Editing a minibinder against a CinA family protein

The target is a CinA family protein from Candidatus Egerieicola, possibly just one domain of it.

Target sequence: MAWEPIIIIEPEHLGLHQTVMEQLLAQHKTIATGESCTGGSLAAWITTLPGASQVFECGVVTYANRIKTKLLGVKPETLEQHGAVSYDTCAQMALGLEKLSGADCNVAITGIAGPEGGTPEKPVGTVFIGLACEGKVWVEKYQLSPAGQDREQVQALARINALQMVNAYLSGTETSSFVTYREE

The starting design is a 67-residue minibinder: SEEERFQANVDYLVGLYREYLRRLREAGEDSPENLQALLDSFLANMRLIEIFFGRDPSEAVRERLRQ

Co-folded model of the target and the binder:
Amino acid sequence: MAWEPIIIIEPEHLGLHQTVMEQLLAQHKTIATGESCTGGSLAAWITTLPGASQVFECGVVTYANRIKTKLLGVKPETLEQHGAVSYDTCAQMALGLEKLSGADCNVAITGIAGPEGGTPEKPVGTVFIGLACEGKVWVEKYQLSPAGQDREQVQALARINALQMVNAYLSGTETSSFVTYREE
Amino acid sequence: SEEERFQANVDYLVGLYREYLRRLREAGEDSPENLQALLDSFLANMRLIEIFFGRDPSEAVRERLRQ
């Protein structure tokens, strides 16, 4: 069954940051974040919870391309050939974040929140979210503005979908989605 | 309906933070710092509701907290 994006907010989505934190605590695991289009708001959401310091290792915001390379080791060739919003960039961000943070769960987000920046190939709402765990990575491509959701809505959906991927990993439901990343 | 989803999200939010407040108090961990952190998390989730429903949930939240 294909992985389905959350576009319509249900009540349980409001508590995802808490659900994930409780799972991380119970499993003695940690989380780190590497954000671009969400501007740090995923890290901010996680750290609103009492006790977040027990599970949250670090959050970086690699807004500029050169900083994706400098902090997370994204290859300049990947950025030139595929752009910042791509499967390969997202995978490299997540794996680089794992190397940087040493966390058990490493969530990377790169995308086009709008209202500007879209192309026919990558319209506004195109967001890649990656989760690196144990040297393997799971990347999903999302369309988060299928009905014209604005920038703030796209950013919020990205946070929610990111934590849903972490929730699925911690619940053991998506083990086949992780691959050993190889760029050509 | 959209109204039903809005009310369900407000119900969930209020229930969630009532449960966390209860847990903090029972554990003797209801310090000013922890209560402020819980309030901040509550306000962040109220903001999510406002973003997705285009309306301020504050009055609906107050209505539930009066109980």

The site spans target helices and loops around residues 8–22, 45–54 and 152–160. Structures and binding changes alike are computed here, with nothing measured in a lab. Each candidate edits the baseline, the best binder so far, and its edits carry forward only if it does better.

1. Binder N9, in helix 1, rests against target P11 and L14. If we introduce N9->L, does binding go down? Prediction: Yes, it drops. No reliable bound arrangement emerges, suggesting that this position prefers a polar side chain despite its nonpolar neighbours.

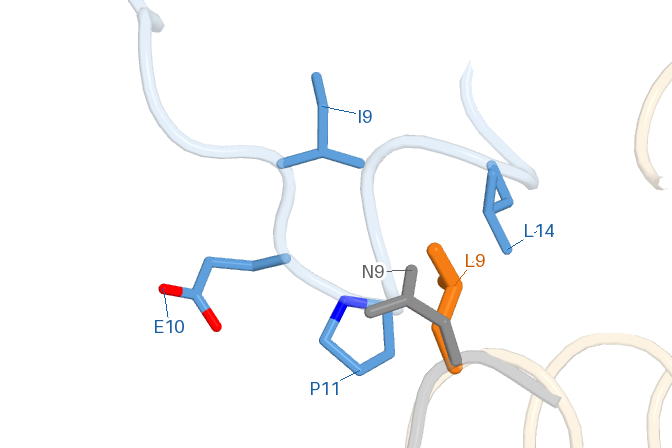
N9->L overlaid on the baseline pose near target P11 and L14, with the old side chain gray, the new one orange and target residues blue. These views use one predicted model apiece and draw its polar contacts as dashes; the text counts only contacts that most of the models share.

2. Binder A8 grazes target P11, while R47 in helix 2 forms a salt bridge with target E152. What's the verdict on A8->R with R47->M? Prediction: Unfavourable, with weaker binding. The binder's placement becomes uncertain. Methionine cannot keep the charge pair, though either edit could be responsible.

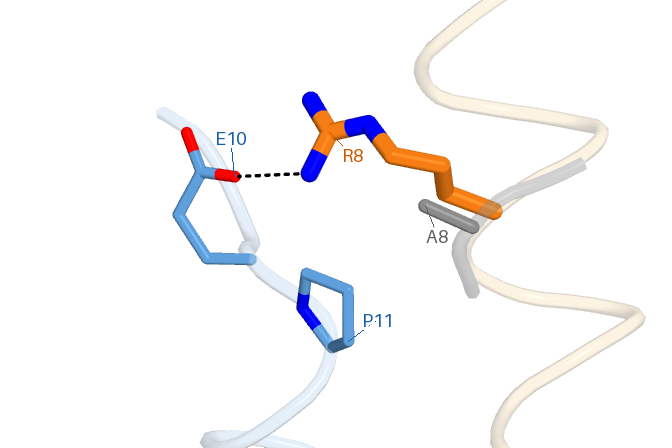
A8->R beside target E10 and P11.

3. Binder N45, in helix 2, hydrogen-bonds to target W45 and the L14 backbone. Does N45->Y gain or lose affinity? Prediction: It loses affinity. No convincing complex forms, perhaps because tyrosine is too large for this polar niche.

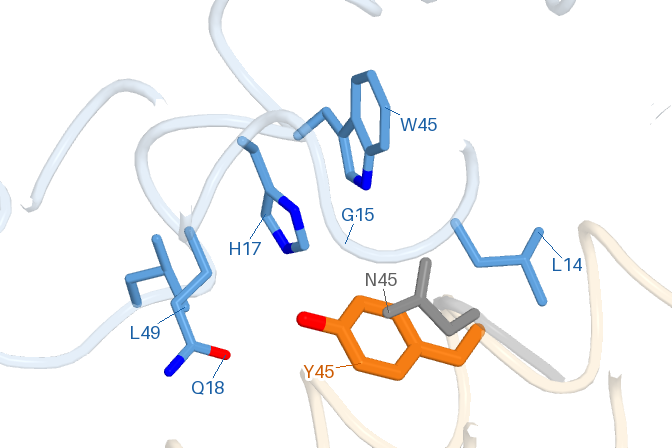
N45->Y among target L14, H17 and W45.

4. On helix 2, binder A37 touches target P50, and S41 hydrogen-bonds to target H17 and T48. Does A37->L with S41->F gain or lose affinity against the baseline? Prediction: It loses affinity. The docking is uncertain, and either larger side chain may crowd the target.

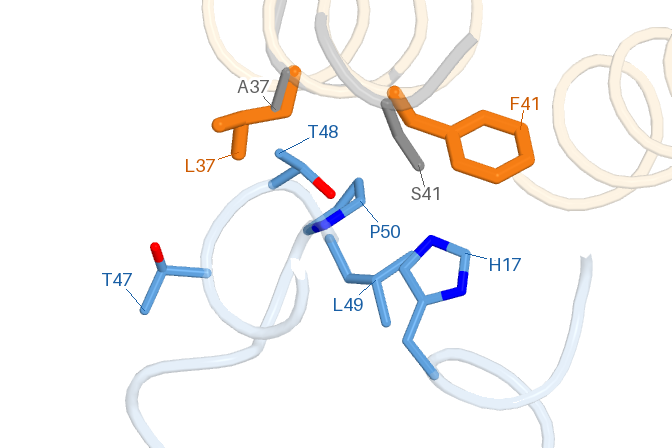
A37->L and S41->F overlaid on the baseline pose near target H17, T48 and P50.

5. Binder Y20, in helix 1, touches target Q18 and hydrogen-bonds to E22, while binder N45 bonds to target L14 and W45. Does Y20->W with N45->D make a poorer binder? Prediction: No, a better one, and the new baseline. W20 hydrogen-bonds to target Q18 and reaches M21, and D45 hydrogen-bonds to target H17 and W45. The broader ring, the compact charged acceptor or both may help.

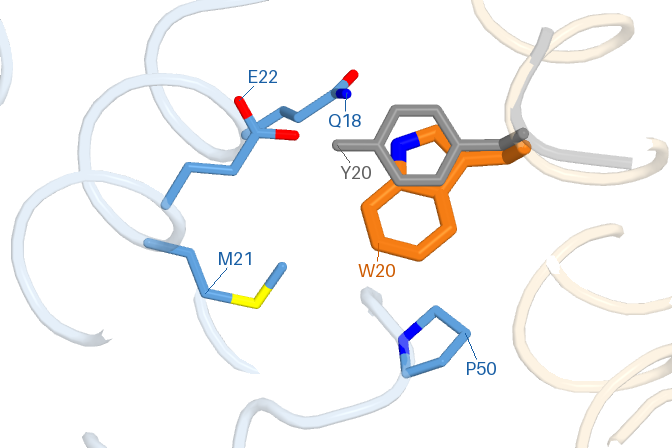
Y20->W beside target Q18, M21 and E22.

6. Binder A8 skims target P11, and I49 in helix 2 leans on target L14. Is A8->S with I49->S the better binder? Prediction: No, far worse. It finds no dependable pose. Lost hydrophobic cover for target L14 is a plausible cause, though neither edit is tested alone.

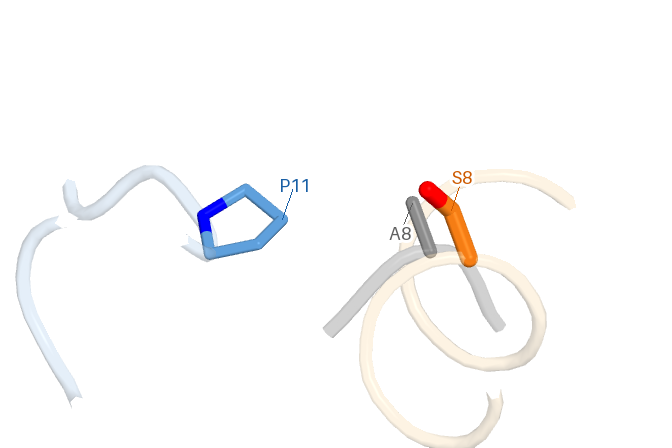
A8->S beside target P11.

7. Binder S41 now hydrogen-bonds to target T48, and A8 still brushes target P11. If we introduce A8->Y and S41->N, does binding go down? Prediction: Yes, it drops sharply. The bound geometry is unresolved. Position 41 may lack room, but both substitutions there come with another edit.

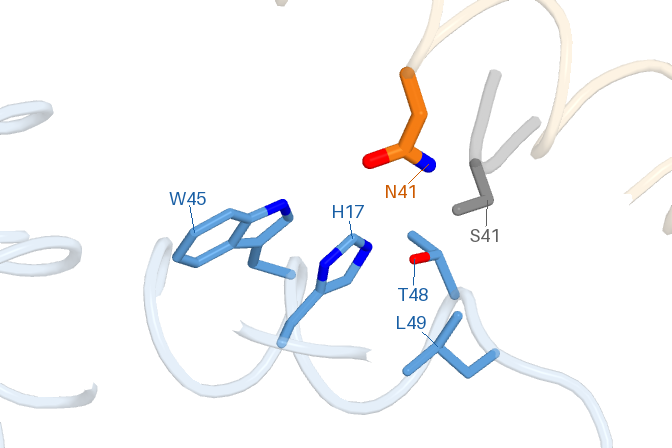
S41->N near target H17, W45 and T48.

8. Binder D45 hydrogen-bonds to target H17 and W45. What's the verdict on D45->Y? Prediction: Unfavourable, with much weaker binding. The binder cannot be placed reliably. Tyrosine now trails both asparagine and aspartate, which suggests a need for a short polar side chain.

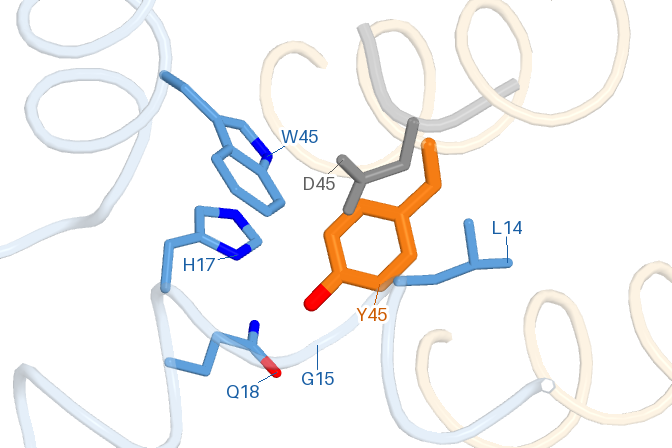
D45->Y among target L14, H17 and W45.

9. Binder N9 still sits against target P11 and L14. Does N9->H gain or lose affinity? Prediction: It gains a great deal and becomes the baseline. H9 contacts target I9, E10, P11 and L14 and hydrogen-bonds to the I9 backbone. Binder R5 now bonds to that backbone too, and F52 reaches target I160. Histidine probably suits this spot by pairing a flat ring with the hydrogen bonding that leucine lacks.

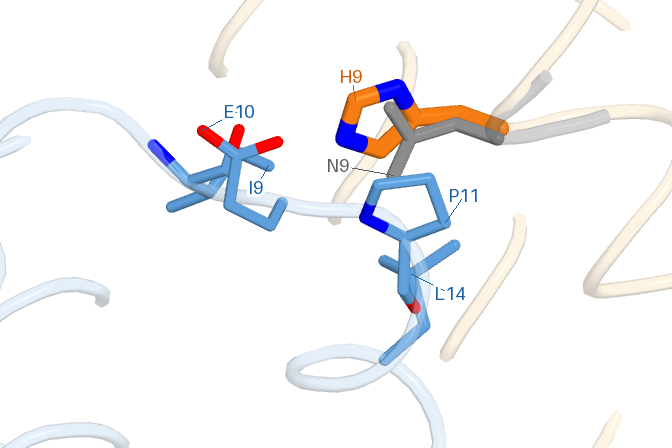
N9->H beside target I9, E10, P11 and L14.

10. In helix 2, binder I51 contacts target E152 and Q153, while F52 nestles among target I9, Q153, A156, L157 and I160. Does I51->Y with F52->S gain or lose affinity against the baseline? Prediction: It loses heavily. No trustworthy pose remains. Serine probably leaves the largely hydrophobic patch uncovered, though tyrosine may also fit poorly.

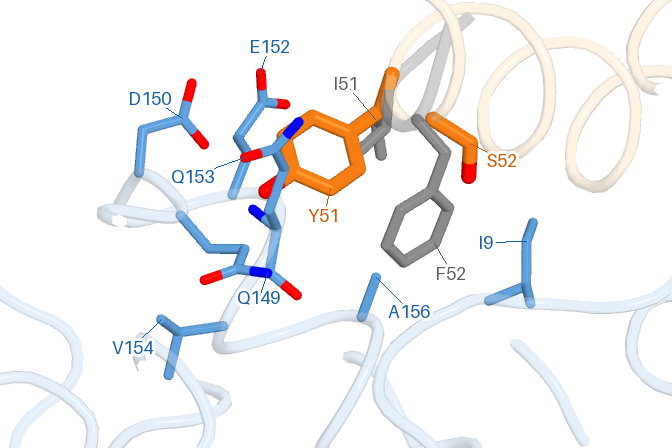
I51->Y and F52->S overlaid on the baseline pose near target I9, E152, Q153 and A156.

11. Binder A8 hardly meets target P11, while W20 hydrogen-bonds to target Q18 and touches M21. Does A8->E with W20->Y make a poorer binder? Prediction: No, a roughly equivalent one, so the baseline stays. E8 remains peripheral, Y20 lies against target Q18, L49 and P50, and binder N34 picks up P50. Either aromatic ring seems workable at position 20.

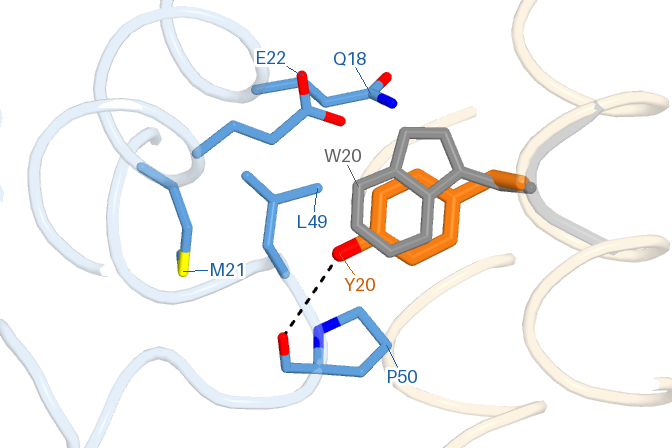
W20->Y near target Q18, M21, L49 and P50.

12. Binder R5, in helix 1, bonds to the target I9 backbone, and I51 rests on target E152 and Q153. Is R5->K with I51->Q the better binder? Prediction: No, far worse. Q51 hydrogen-bonds to target E152, but K5 has no stable contact, binder R47 loses its salt bridge and F52 leaves target I160. Glutamine may compete for E152, and lysine may substitute poorly for arginine.

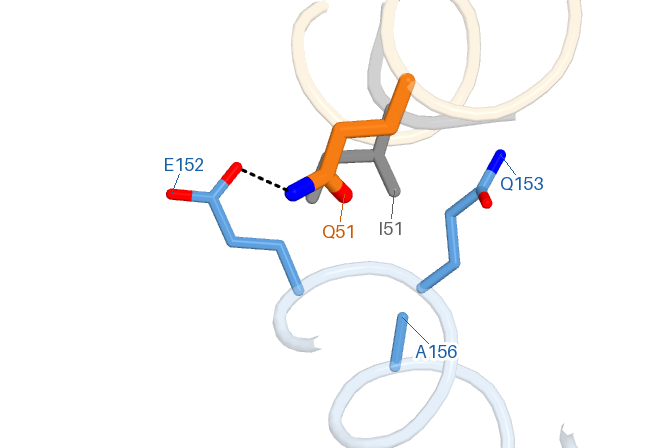
I51->Q beside target E152, Q153 and A156.

13. Binder A8 makes only glancing contact with target P11. If we introduce A8->E alone, does binding go down? Prediction: No, it holds about steady, and the baseline stays. E8 is just as marginal, which probably explains the tolerance.

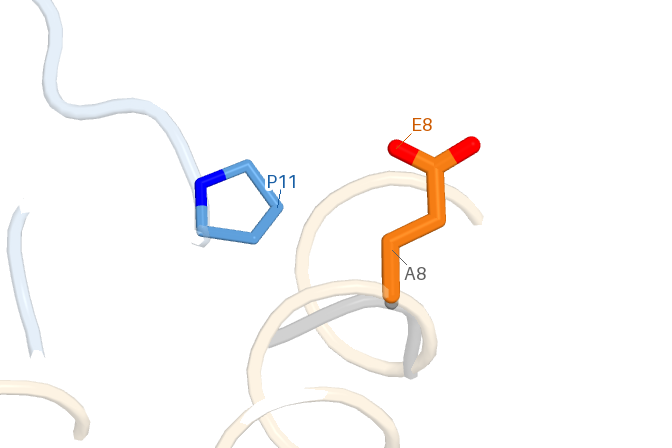
A8->E beside target P11.

14. In helix 1, binder G15 has no lasting target contact, and A8 grazes target P11. What's the verdict on A8->E with G15->D? Prediction: Favourable: binding improves, and both edits join the baseline. Neither adds a contact itself, though binder N34 gains target P50 and L16 loses target Q18. Since A8->E alone is neutral, G15->D appears to make the difference. The contacts don't explain why, but replacing glycine may steady the helix.

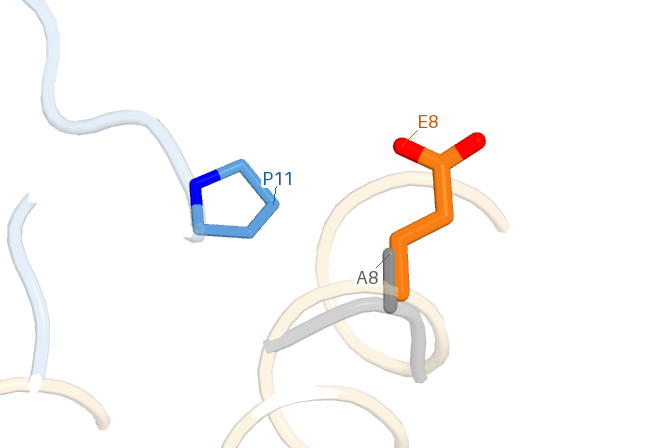
A8->E next to target P11.

15. Binder L24, in helix 1, has no consistent target partner, and N34 in helix 2 touches target P50. Does L24->M with N34->W gain or lose affinity? Prediction: It gains affinity and becomes the baseline. Both new side chains meet target P50, and W34 extends to target G51. Fuller burial of this loop probably helps, though each edit's share is unknown.

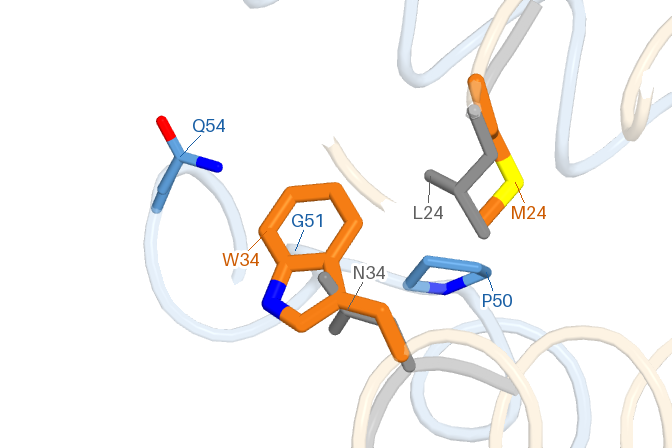
L24->M and N34->W near target P50, G51 and Q54.

16. On helix 2, binder A37 and D40 lie against target P50 and T48, respectively. Does A37->V with D40->N gain or lose affinity against the baseline? Prediction: It loses a great deal. V37 keeps its partner, but N40 disengages. Binder S41 loses its bond to target H17 while D45 gains one, and binder Y12 and W34 lose target L14 and G51. Added bulk or lost charge may shift how the helix sits.

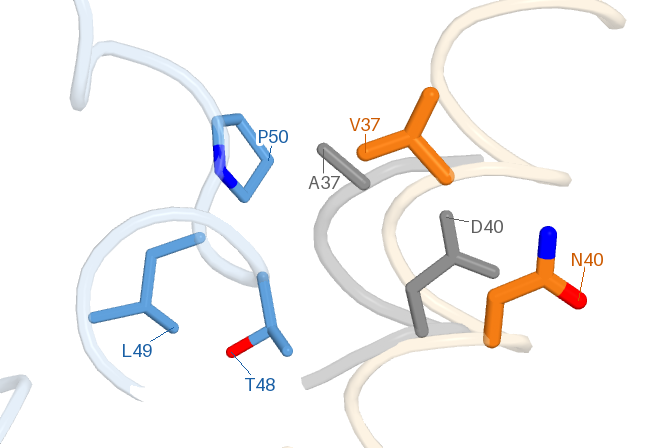
A37->V and D40->N beside target T48, L49 and P50.

17. Binder R5 bonds to the target I9 backbone, and A44 in helix 2 lightly brushes target W45 and T48. Is R5->K with A44->R the better binder? Prediction: No, worse. K5 loses the bond and R44 only skims target T48. Among other shifts, binder M24 and W34 lose contacts with target P50 and G51. Both K5 candidates fare poorly, hinting that arginine matters, but neither isolates it.

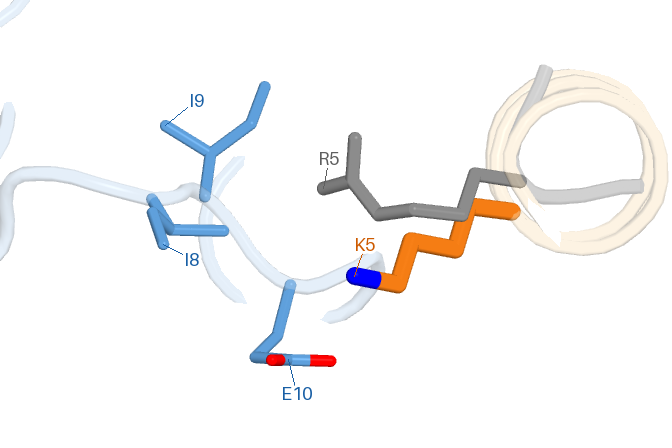
R5->K near target I8, I9 and E10.

The best design is candidate 15, predicted to bind far better than the start. It carries A8->E, N9->H, G15->D, Y20->W, L24->M, N34->W and N45->D.

Final sequence: SEEERFQEHVDYLVDLYREWLRRMREAGEDSPEWLQALLDSFLADMRLIEIFFGRDPSEAVRERLRQ

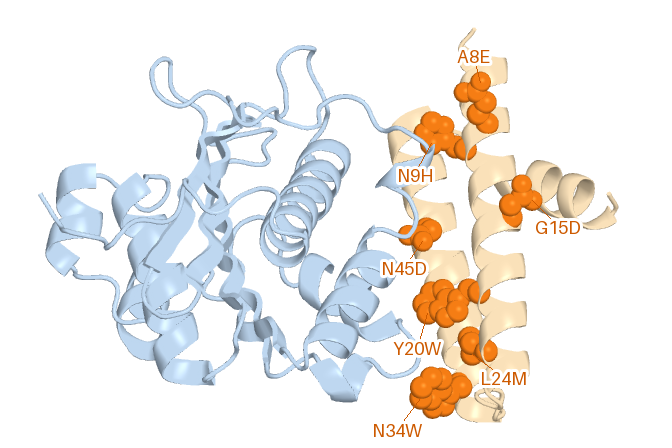
The final complex, with the target pale blue, the binder pale orange and side chains that differ from the start as orange spheres.

So what does this target want? The predictions most clearly favour histidine at binder position 9, against the target's I9–L14 stretch, and a short polar residue at 45, bonded to target W45. From combined edits, they more tentatively favour an aromatic ring at 20, methionine at 24 and tryptophan at 34 around target P50, and aspartate over glycine at 15.

They also favour keeping the binder's hydrophobic I49 on target L14, I51 and F52 on the helix around target A156, and arginines at 5 and 47 for the target's I9 backbone and E152. They argue against leucine at 9 and tyrosine at 45 and, less certainly, against enlarging 37 or 41, removing the charge at 40, or making 49, 51 or 52 polar.